Fitting an antibody to an acidic site on a DUF2283 protein

A tyrosine on a loop stands out among the many aspartates and glutamates of this binding site. It belongs to the target, a bacterial DUF2283 domain-containing protein. The binder is an antibody Fv, made of the variable domains of a heavy chain (HC) and a light chain (LC).

The target sequence is: MKIEYDKEADALYIQLREAYVSDNIDIEEGITVDLDEKRHIVGIEVLDASKKLSLKDLVNITIENLPIEKVETSTV

The starting design is: VH: QVQLQESGAGLVKPSETLSLTCGVAGGSINSKYWSWIRQPPGKGLEWIGEILYTGSTNYNPSLKSRVTISVDTSKSQFSLKLSSVTAADTAVYYCARGKGTVYRPGYFDYWGQGTLVTVSS VL: DIQMTQSPSILSASVGDRVTITCRASQSISRDLAWYQQKPGKAPTLVIYDASKLHSGVPSRFSGTESGTEFTLTISSLQPDDFATYYCQQYYDLPLTFGQGTKLEIK

Predicted structure:
Amino acid sequence: MKIEYDKEADALYIQLREAYVSDNIDIEEGITVDLDEKRHIVGIEVLDASKKLSLKDLVNITIENLPIEKVETSTV
Amino acid sequence: QVQLQESGAGLVKPSETLSLTCGVAGGSINSKYWSWIRQPPGKGLEWIGEILYTGSTNYNPSLKSRVTISVDTSKSQFSLKLSSVTAADTAVYYCARGKGTVYRPGYFDYWGQGTLVTVSS
Amino acid sequence: DIQMTQSPSILSASVGDRVTITCRASQSISRDLAWYQQKPGKAPTLVIYDASKLHSGVPSRFSGTESGTEFTLTISSLQPDDFATYYCQQYYDLPLTFGQGTKLEIK
């Protein structure tokens, strides 16, 4: 997953996977979803990004409940 | 159905500023790139530039020093100003809706009917 | 800037003919190519996007193909309504650029 920000356009892009983008749809004002040929999502573009979210908060990404195997800790 | 219509003066004197407005109906101006494209009589097409509803612009480098594109979302309109015109700027001017995004340029799925602007001394 | 070169400049053909129009990009542009049809005194209209996909409402006799940097528009059985000028346009990178056009005229 790759996240890009364009300072000139104030646009954020969240690339979910690498694929050729053949179409896009507007979900709401300033939110566009890129689609592949089978209409599966490739990425999301967010316009006016600094107005819609705090760019500082992008440095504090929390991912909860990832299926990560617990490492058994040996104390000695 | 998106509909686009160009308006503005059809005759402009050399060295003055060409000014056109495009009205957008039947769709939202707030989610697409909007372009100006021109075609000199009997010749091919030249992309002038584009604008998002946020005011963000991209211009053809060949024209960038003379071009200003602006948008008025409350009127559902965007406009072109081309300064210091010469006879070489005589063309049919089209406005168009682009399928591009900030990160991916696009093609044009809706075009206005075009308006001839003649630069004449 | 990406240059788009069309050939031929003028193509004379008869109703019922199969015709091909070629557009070559000066560099790789992936599949980011559109074809437009323009009749005299009218705005261009979209025919093909993504090199090979028909725009809604376009007759199935139109098709597009690609090979490397060469793109081809084919009309399988020419109809009277198809006599027009055709332009390709790349949208891989800015500035957006068009081919110089191919005029398809009745023989």
């Amino acid at each position: 997953m790759k996240i890009e920000y364009d300072k000139e356009a104030d646009a954020l892009y969240i690339q979910l996977r690498e694929a050729y983008v053949s179409d896009n749809i507007d979900i709401e004002e300033g939110i566009t979803v890129d689609l592949d040929e089978k209409r599966h999502i490739v990425g999301i573009e967010v316009l006016d990004a600094s107005k819609k979210l705090s760019l500082k908060d992008l440095v504090n990404i929390t991912i909860e409940n990832l299926p990560i195997e617990k490492v058994e800790t040996s104390t000695v | 159905q998106v509909q686009l219509q160009e308006s503005g003066a059809g005759l402009v004197k050399p060295s003055e500023t060409l000014s056109l407005t495009c009205g957008v109906a039947g769709g939202s101006i707030n989610s697409k790139y909007w372009s100006w494209i021109r075609q000199p009589p009997g010749k091919g097409l030249e992309w002038i530039g584009e604008i998002l509803y946020t005011g963000s612009t991209n211009y053809n480098p060949s024209l960038k020093s003379r071009v200003t594109i602006s948008v008025d979302t409350s009127k559902s309109q965007f406009s072109l100003k081309l300064s210091s015109v010469t006879a070489a700027d005589t063309a049919v001017y089209y406005c168009a809706r682009g399928k591009g995004t900030v990160y991916r340029p696009g093609y044009f799925d809706y075009w206005g009917q075009g308006t001839l602007v003649t630069v004449s001394s | 800037d990406i240059q788009m070169t069309q050939s031929p400049s003028i193509l004379s053909a008869s109703v019922g003919d199969r015709v091909t129009i070629t557009c070559r990009a000066s560099q790789s542009i992936s599949r980011d190519l559109a074809w437009y049809q323009q009749k005299p005194g009218k705005a261009p209209t979209l025919v093909i996007y993504d090199a090979s996909k028909l725009h809604s409402g376009v007759p199935s006799r139109f098709s597009g193909t690609e090979s490397g940097t060469e793109f081809t528009l084919t009309i399988s059985s020419l109809q009277p309504d198809d006599f027009a000028t055709y332009y390709c346009q790349q949208y891989y990178d800015l500035p957006l650029t068009f081919g110089q056009g191919t005029k398809l005229e009745i023989k």

All structures and changes in binding described here are computed by a model, and none is measured. Numbering runs sequentially along each chain and follows no antibody scheme. Binder residues are marked HC or LC, and unmarked residues are the target's.

At the start, the LC gathers around the loop tyrosine, Tyr20. The first two HC binding loops, CDR-H1 and CDR-H2, reach Asp26, Glu29 and Leu47, while CDR-H3 lies across the target's strands. Each variant is made from, and compared with, the best design so far, called the working design.

The first variant changes HC threonine 101 to tyrosine and LC lysine 53 to serine, and here the pair lowers predicted binding sharply. HC Thr101, in CDR-H3, rests against Glu45. LC Lys53, in CDR-L2, hydrogen-bonds to Ser22 and forms a salt bridge with Glu37. The model cannot place the variant reliably, so its contacts are unknown. Crowding by the ring and loss of the positive charge are both plausible causes, and neither change is kept.

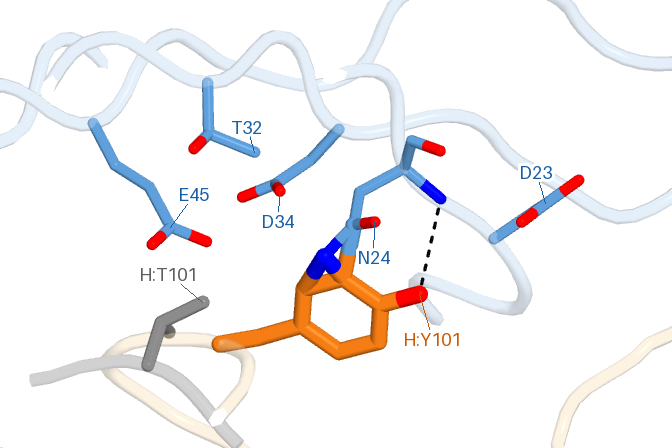
HC threonine 101 to tyrosine near Thr32, Asp34 and Glu45, with the old side chain in gray, the new one in orange and target residues in blue. Here and below, any dashes link polar atoms that lie close in one sampled model; the text follows the consensus of the predictions, so the two can differ.

The predicted effect of changing HC tyrosine 103 to phenylalanine is close to none. This CDR-H3 tyrosine lies against Glu4, Ala11, Tyr13 and Glu45 and hydrogen-bonds to the backbone of Glu4, Asp6 and Ala11. Phenylalanine, lacking the hydroxyl, loses those bonds but keeps the packing and extends it to Asp6 and Leu12, which may compensate. The working design retains tyrosine.

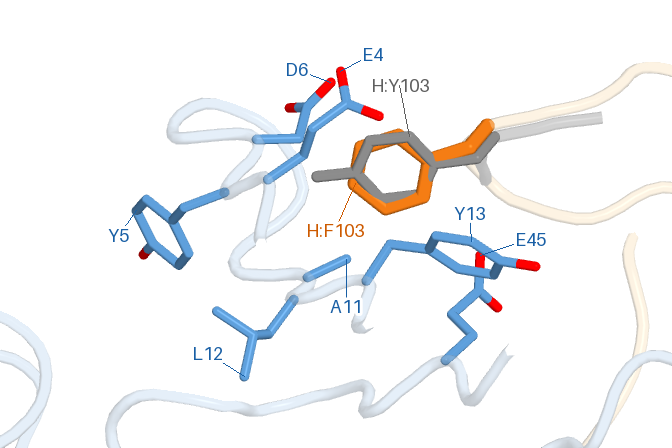
HC tyrosine 103 to phenylalanine among Glu4, Asp6, Ala11, Leu12, Tyr13 and Glu45.

For HC lysine 99 to leucine, the model expects binding to fall steeply. The lysine, in CDR-H3, forms a salt bridge with Asp23, and its backbone hydrogen-bonds to Asn24. No dependable structure emerges for the variant, but a hydrocarbon side chain is probably a poor partner for this polar stretch of strand. Lysine stays.

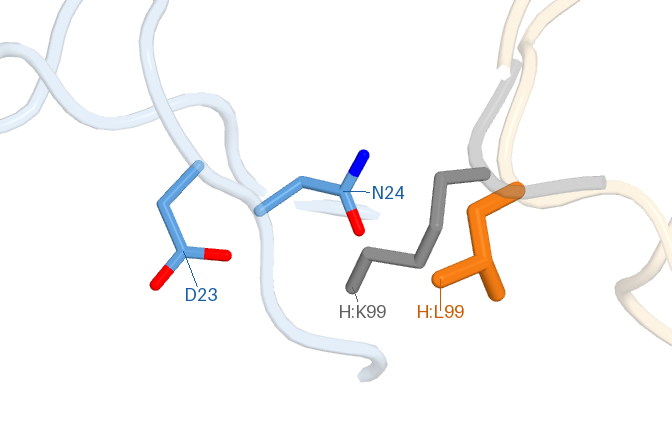
HC lysine 99 to leucine beside Asp23 and Asn24.

With HC leucine 52 changed to valine, the modelled complex seems more loosely bound. The leucine, in CDR-H2, makes a hydrophobic contact with the target's Leu47. Valine is a carbon shorter and may not reach as far, although the variant's placement is too uncertain to show this. The change is set aside.

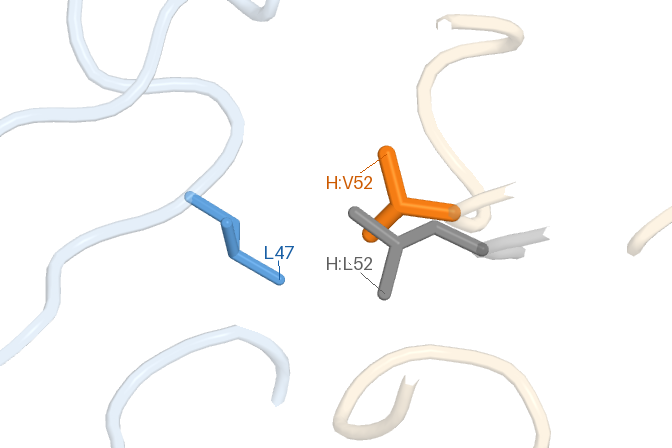
HC leucine 52 to valine next to the target's Leu47.

Once HC serine 31 to arginine and HC arginine 104 to phenylalanine are in the sequence, predicted affinity is much lower. HC Ser31, in CDR-H1, hydrogen-bonds to Asp26. HC Arg104, in CDR-H3, pairs with Asp34, hydrogen-bonds to Tyr13 and touches Val21. Phenylalanine cannot supply those polar bonds, and arginine may be too large for the serine's place. The model offers no trustworthy arrangement, and the two effects cannot be separated. Both changes are dropped.

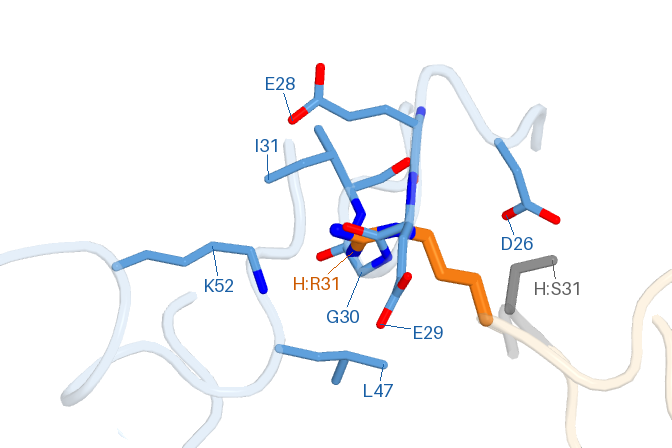
HC serine 31 to arginine near Asp26, Glu29 and Gly30, with the variant laid onto the earlier design's pose.

Once HC threonine 101 to aspartate is introduced, the Fv is predicted to become a far weaker binder. The neutral threonine sits against Glu45, with Asp34 nearby. The new contacts cannot be assigned, but repulsion between carboxylates is a reasonable inference. Threonine remains.

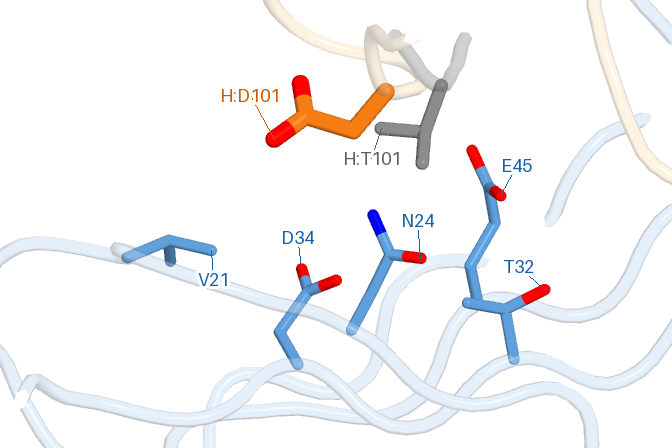
HC threonine 101 to aspartate near Asn24, Thr32, Asp34 and Glu45.

Changing HC tyrosine 53 to histidine raises predicted binding. The tyrosine, in CDR-H2, leans on Glu29 and Leu47 and hydrogen-bonds to Asp48. Histidine keeps that bond and the Leu47 contact, and packs against Asp48 in place of Glu29. Elsewhere, HC Ser31 meets Glu29, HC Leu52 meets Ala9, and HC Lys99 gains a hydrogen bond to the backbone of Asn24. The smaller polar ring may let the neighboring loops settle closer. This variant becomes the working design.

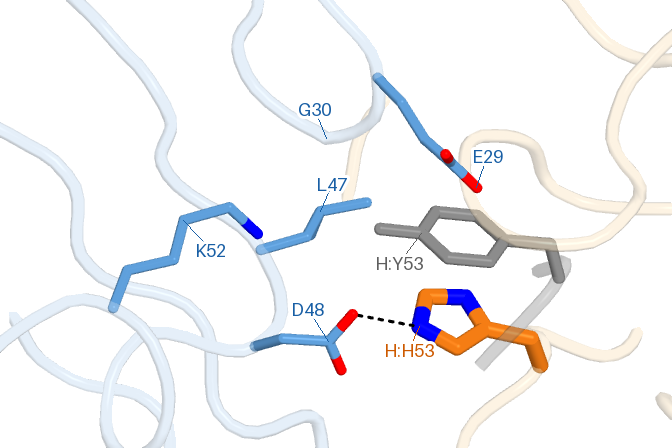
HC tyrosine 53 to histidine beside Glu29, Leu47 and Asp48.

The computed effect of HC serine 28 to valine together with HC leucine 52 to phenylalanine is a large decrease in binding. In the working design, HC Ser28 of CDR-H1 hydrogen-bonds to Glu29, and HC Leu52 touches Ala9 and Leu47. Valine has no hydroxyl to offer, and phenylalanine may be too bulky. Either could be responsible, and the variant's binding geometry is unresolved. Neither is carried forward.

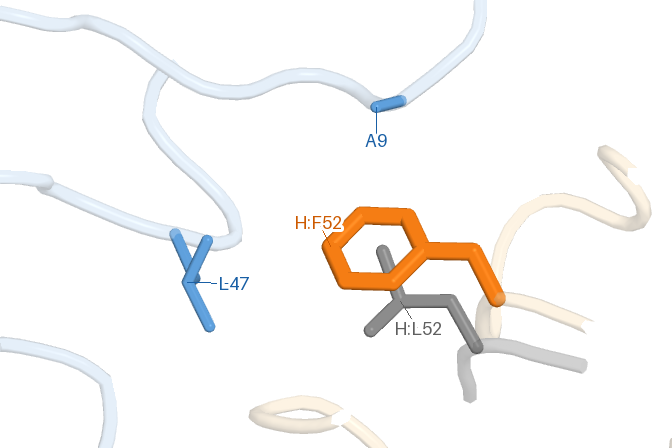
HC leucine 52 to phenylalanine near Ala9 and Leu47.

For HC valine 102 to proline, the model expects binding to drop a long way. This CDR-H3 valine nestles against Asp6, Ala9, Ala11 and Glu45, and its backbone hydrogen-bonds to Glu45. Proline has no amide hydrogen and restricts the backbone, so it could break that bond or bend the loop, though there is no reliable structure to check. Valine is retained.

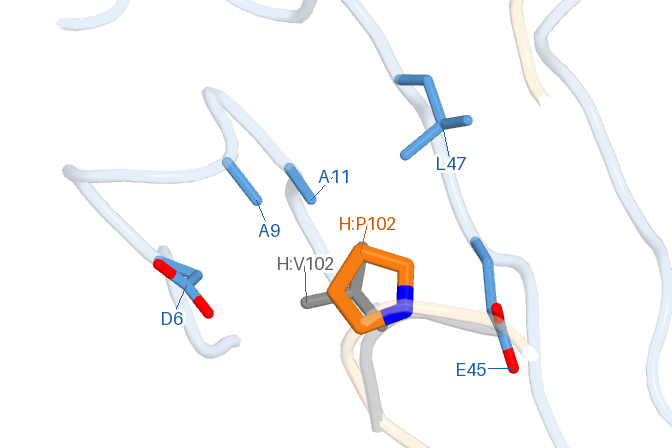
HC valine 102 to proline among Asp6, Ala9, Ala11 and Glu45.

With HC tyrosine 103 changed to phenylalanine again, now alongside HC His53, the modelled complex seems about as tightly bound. The hydrogen bonds to the backbone of Asp6 and Ala11 disappear, while the ring lies against Glu4, Asp6 and Tyr13. Contacts elsewhere are both gained and lost. The hydroxyl again appears dispensable, but removing it brings no advantage, and the working design stands.

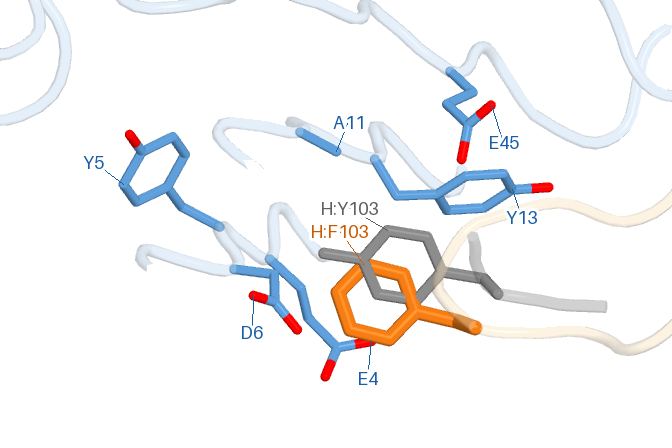
HC tyrosine 103 to phenylalanine beside Glu4, Asp6, Ala11 and Tyr13.

Once LC arginine 31 to tryptophan is in the sequence, affinity is expected to be far lower. The arginine, in CDR-L1, lies against Tyr20, bonds to it through the backbone and forms a salt bridge with Glu37. Tryptophan keeps only the packing, and HC Lys99 also loses hydrogen bonds to Asn24. A large ring apparently cannot replace the polar contacts, so arginine stays.

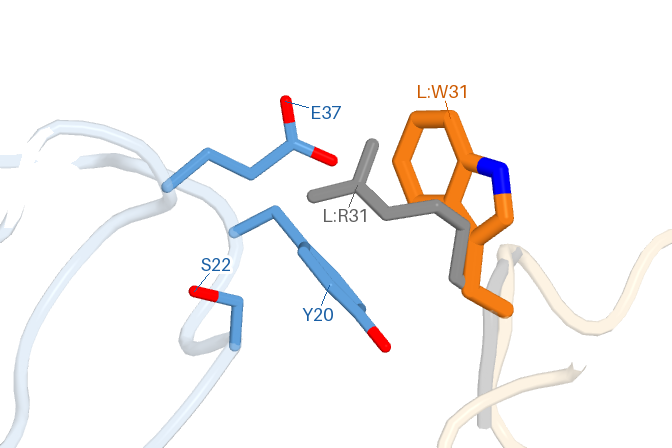
LC arginine 31 to tryptophan near Tyr20, Ser22 and Glu37.

Once HC serine 56 to lysine and LC serine 30 to valine are introduced, the Fv is predicted to become a tighter binder. HC Ser56, in CDR-H2, touches only Ala9, whereas lysine also lies along Glu8 and forms a salt bridge with Asp6. LC Val30, in CDR-L1, rests on Tyr20 as the serine does. HC Thr54 gains contacts with Glu8 and Ala9, although HC Leu52 parts from Leu47. The new charge pair is an attractive explanation, but neither change is tested alone. Both enter the working design.

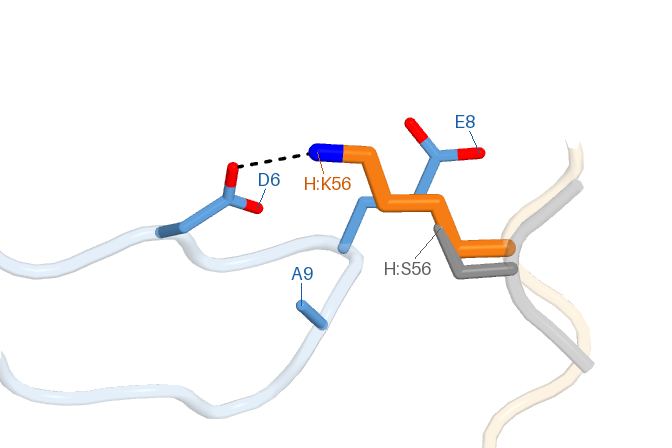
HC serine 56 to lysine beside Asp6, Glu8 and Ala9.

Changing HC valine 102 to arginine greatly lowers predicted binding. Arginine keeps the backbone bond to Glu45, touches Tyr13 and forms salt bridges with Glu4 and Asp6. However, it gives up the valine's packing around Ala9 and Ala11, and HC Lys99 loses hydrogen bonds to Asn24. A compact fit seems to matter more here than added charge, even on an acidic target. The change is discarded.

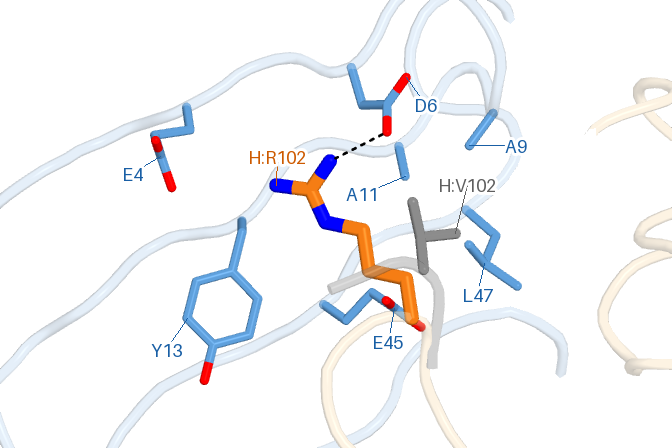
HC valine 102 to arginine among Glu4, Asp6, Ala9, Ala11, Tyr13 and Glu45.

The computed effect of HC glycine 98 to asparagine is a large increase in binding. Neither residue makes lasting contact with the target from this CDR-H3 position, so direct contacts do not explain the result. Further along the loop, HC Thr101 gains Thr32, and HC Tyr103 gains packing on Ala11 and a backbone bond to Glu45. Some contacts lapse, including that of HC His53 with Leu47. Replacing a flexible glycine may steady the loop in a useful shape. The asparagine joins the working design.

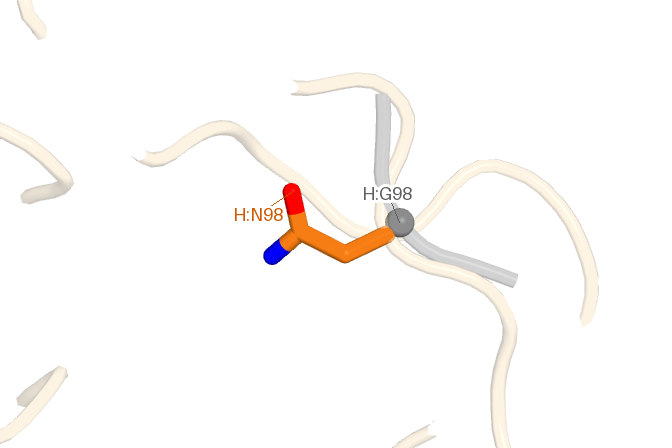
HC glycine 98 to asparagine, with no target residue close enough to be drawn.

For HC tyrosine 103 to histidine, the model expects binding to hold roughly level. Histidine keeps only the packing against Tyr13 and the backbone bond to Glu45. HC Arg104 loses its salt bridge with Asp34, while LC Asp32 gains a bond to Tyr20 and LC Tyr49 engages Asp23. These gains may offset the losses. The working design keeps its tyrosine.

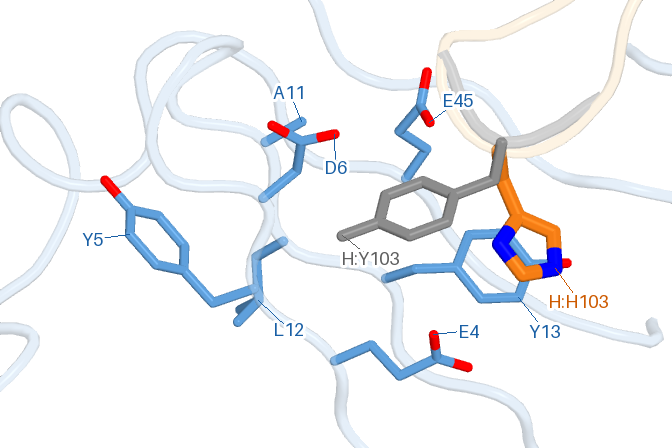
HC tyrosine 103 to histidine near Glu4, Ala11, Tyr13 and Glu45.

With HC glycine 100 changed to leucine, the modelled complex seems much more loosely bound. Either residue only grazes Asn24, but with leucine the adjacent HC Lys99 loses backbone hydrogen bonding with that asparagine. Glycine may permit a turn in CDR-H3 that leucine disfavors, and it is kept.

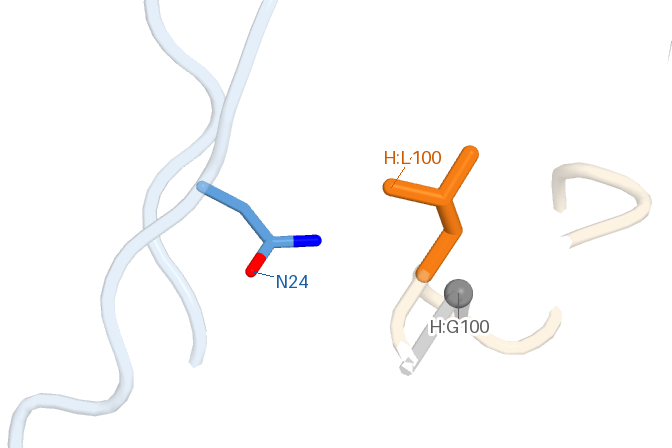
HC glycine 100 to leucine beside Asn24.

Once HC histidine 53 to alanine and LC arginine 31 to asparagine are in the sequence, predicted affinity is far lower. Alanine cannot reproduce the histidine's side-chain contacts with Asp48, and neutral asparagine cannot form the arginine's salt bridge with Glu37. The model settles on no clear arrangement, and the share of each change is unknown. Neither is adopted.

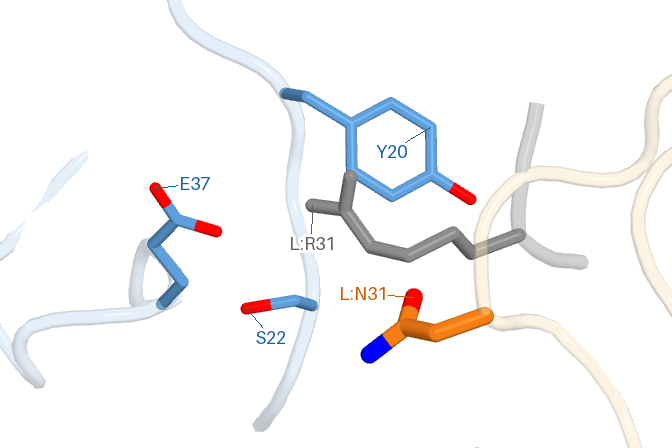
LC arginine 31 to asparagine near Tyr20, Ser22 and Glu37.

The best design overall therefore carries HC His53, HC Lys56, HC Asn98 and LC Val30. Its interface is modelled with confidence, and it is predicted to bind far better than the start.

Its sequence is: VH: QVQLQESGAGLVKPSETLSLTCGVAGGSINSKYWSWIRQPPGKGLEWIGEILHTGKTNYNPSLKSRVTISVDTSKSQFSLKLSSVTAADTAVYYCARNKGTVYRPGYFDYWGQGTLVTVSS VL: DIQMTQSPSILSASVGDRVTITCRASQSIVRDLAWYQQKPGKAPTLVIYDASKLHSGVPSRFSGTESGTEFTLTISSLQPDDFATYYCQQYYDLPLTFGQGTKLEIK

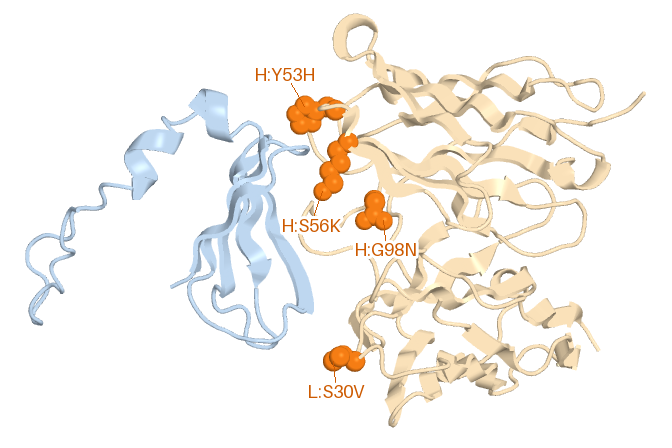
The whole final complex, with the target in pale blue, the binder in pale orange and side chains that differ from the start as orange spheres.

The predictions favor a binder whose CDR-H3 fits closely across the target's strands. That means asparagine at HC 98, lysine at HC 99 beside Asn24, glycine at HC 100, a small neutral residue at HC 101 and a compact valine at HC 102 with its backbone free to bond to Glu45. HC 103 is more tolerant, accepting tyrosine, phenylalanine or histidine against Tyr13.

Around this core, they favor leucine at HC 52, histidine at HC 53 facing Asp48, and arginine at LC 31 spanning Tyr20 and Glu37. HC Lys56 opposite Asp6, HC Arg104 opposite Asp34 and LC Val30 on Tyr20 also belong to the favored design, though their support comes only from paired changes. The predictions argue against an acid at HC 101, proline or arginine at HC 102, bulk at HC 100, and hydrophobic replacements for HC Lys99 or LC Arg31. Positive charge appears to suit this acidic target where it can reach a carboxylate without disturbing the fit of the loops.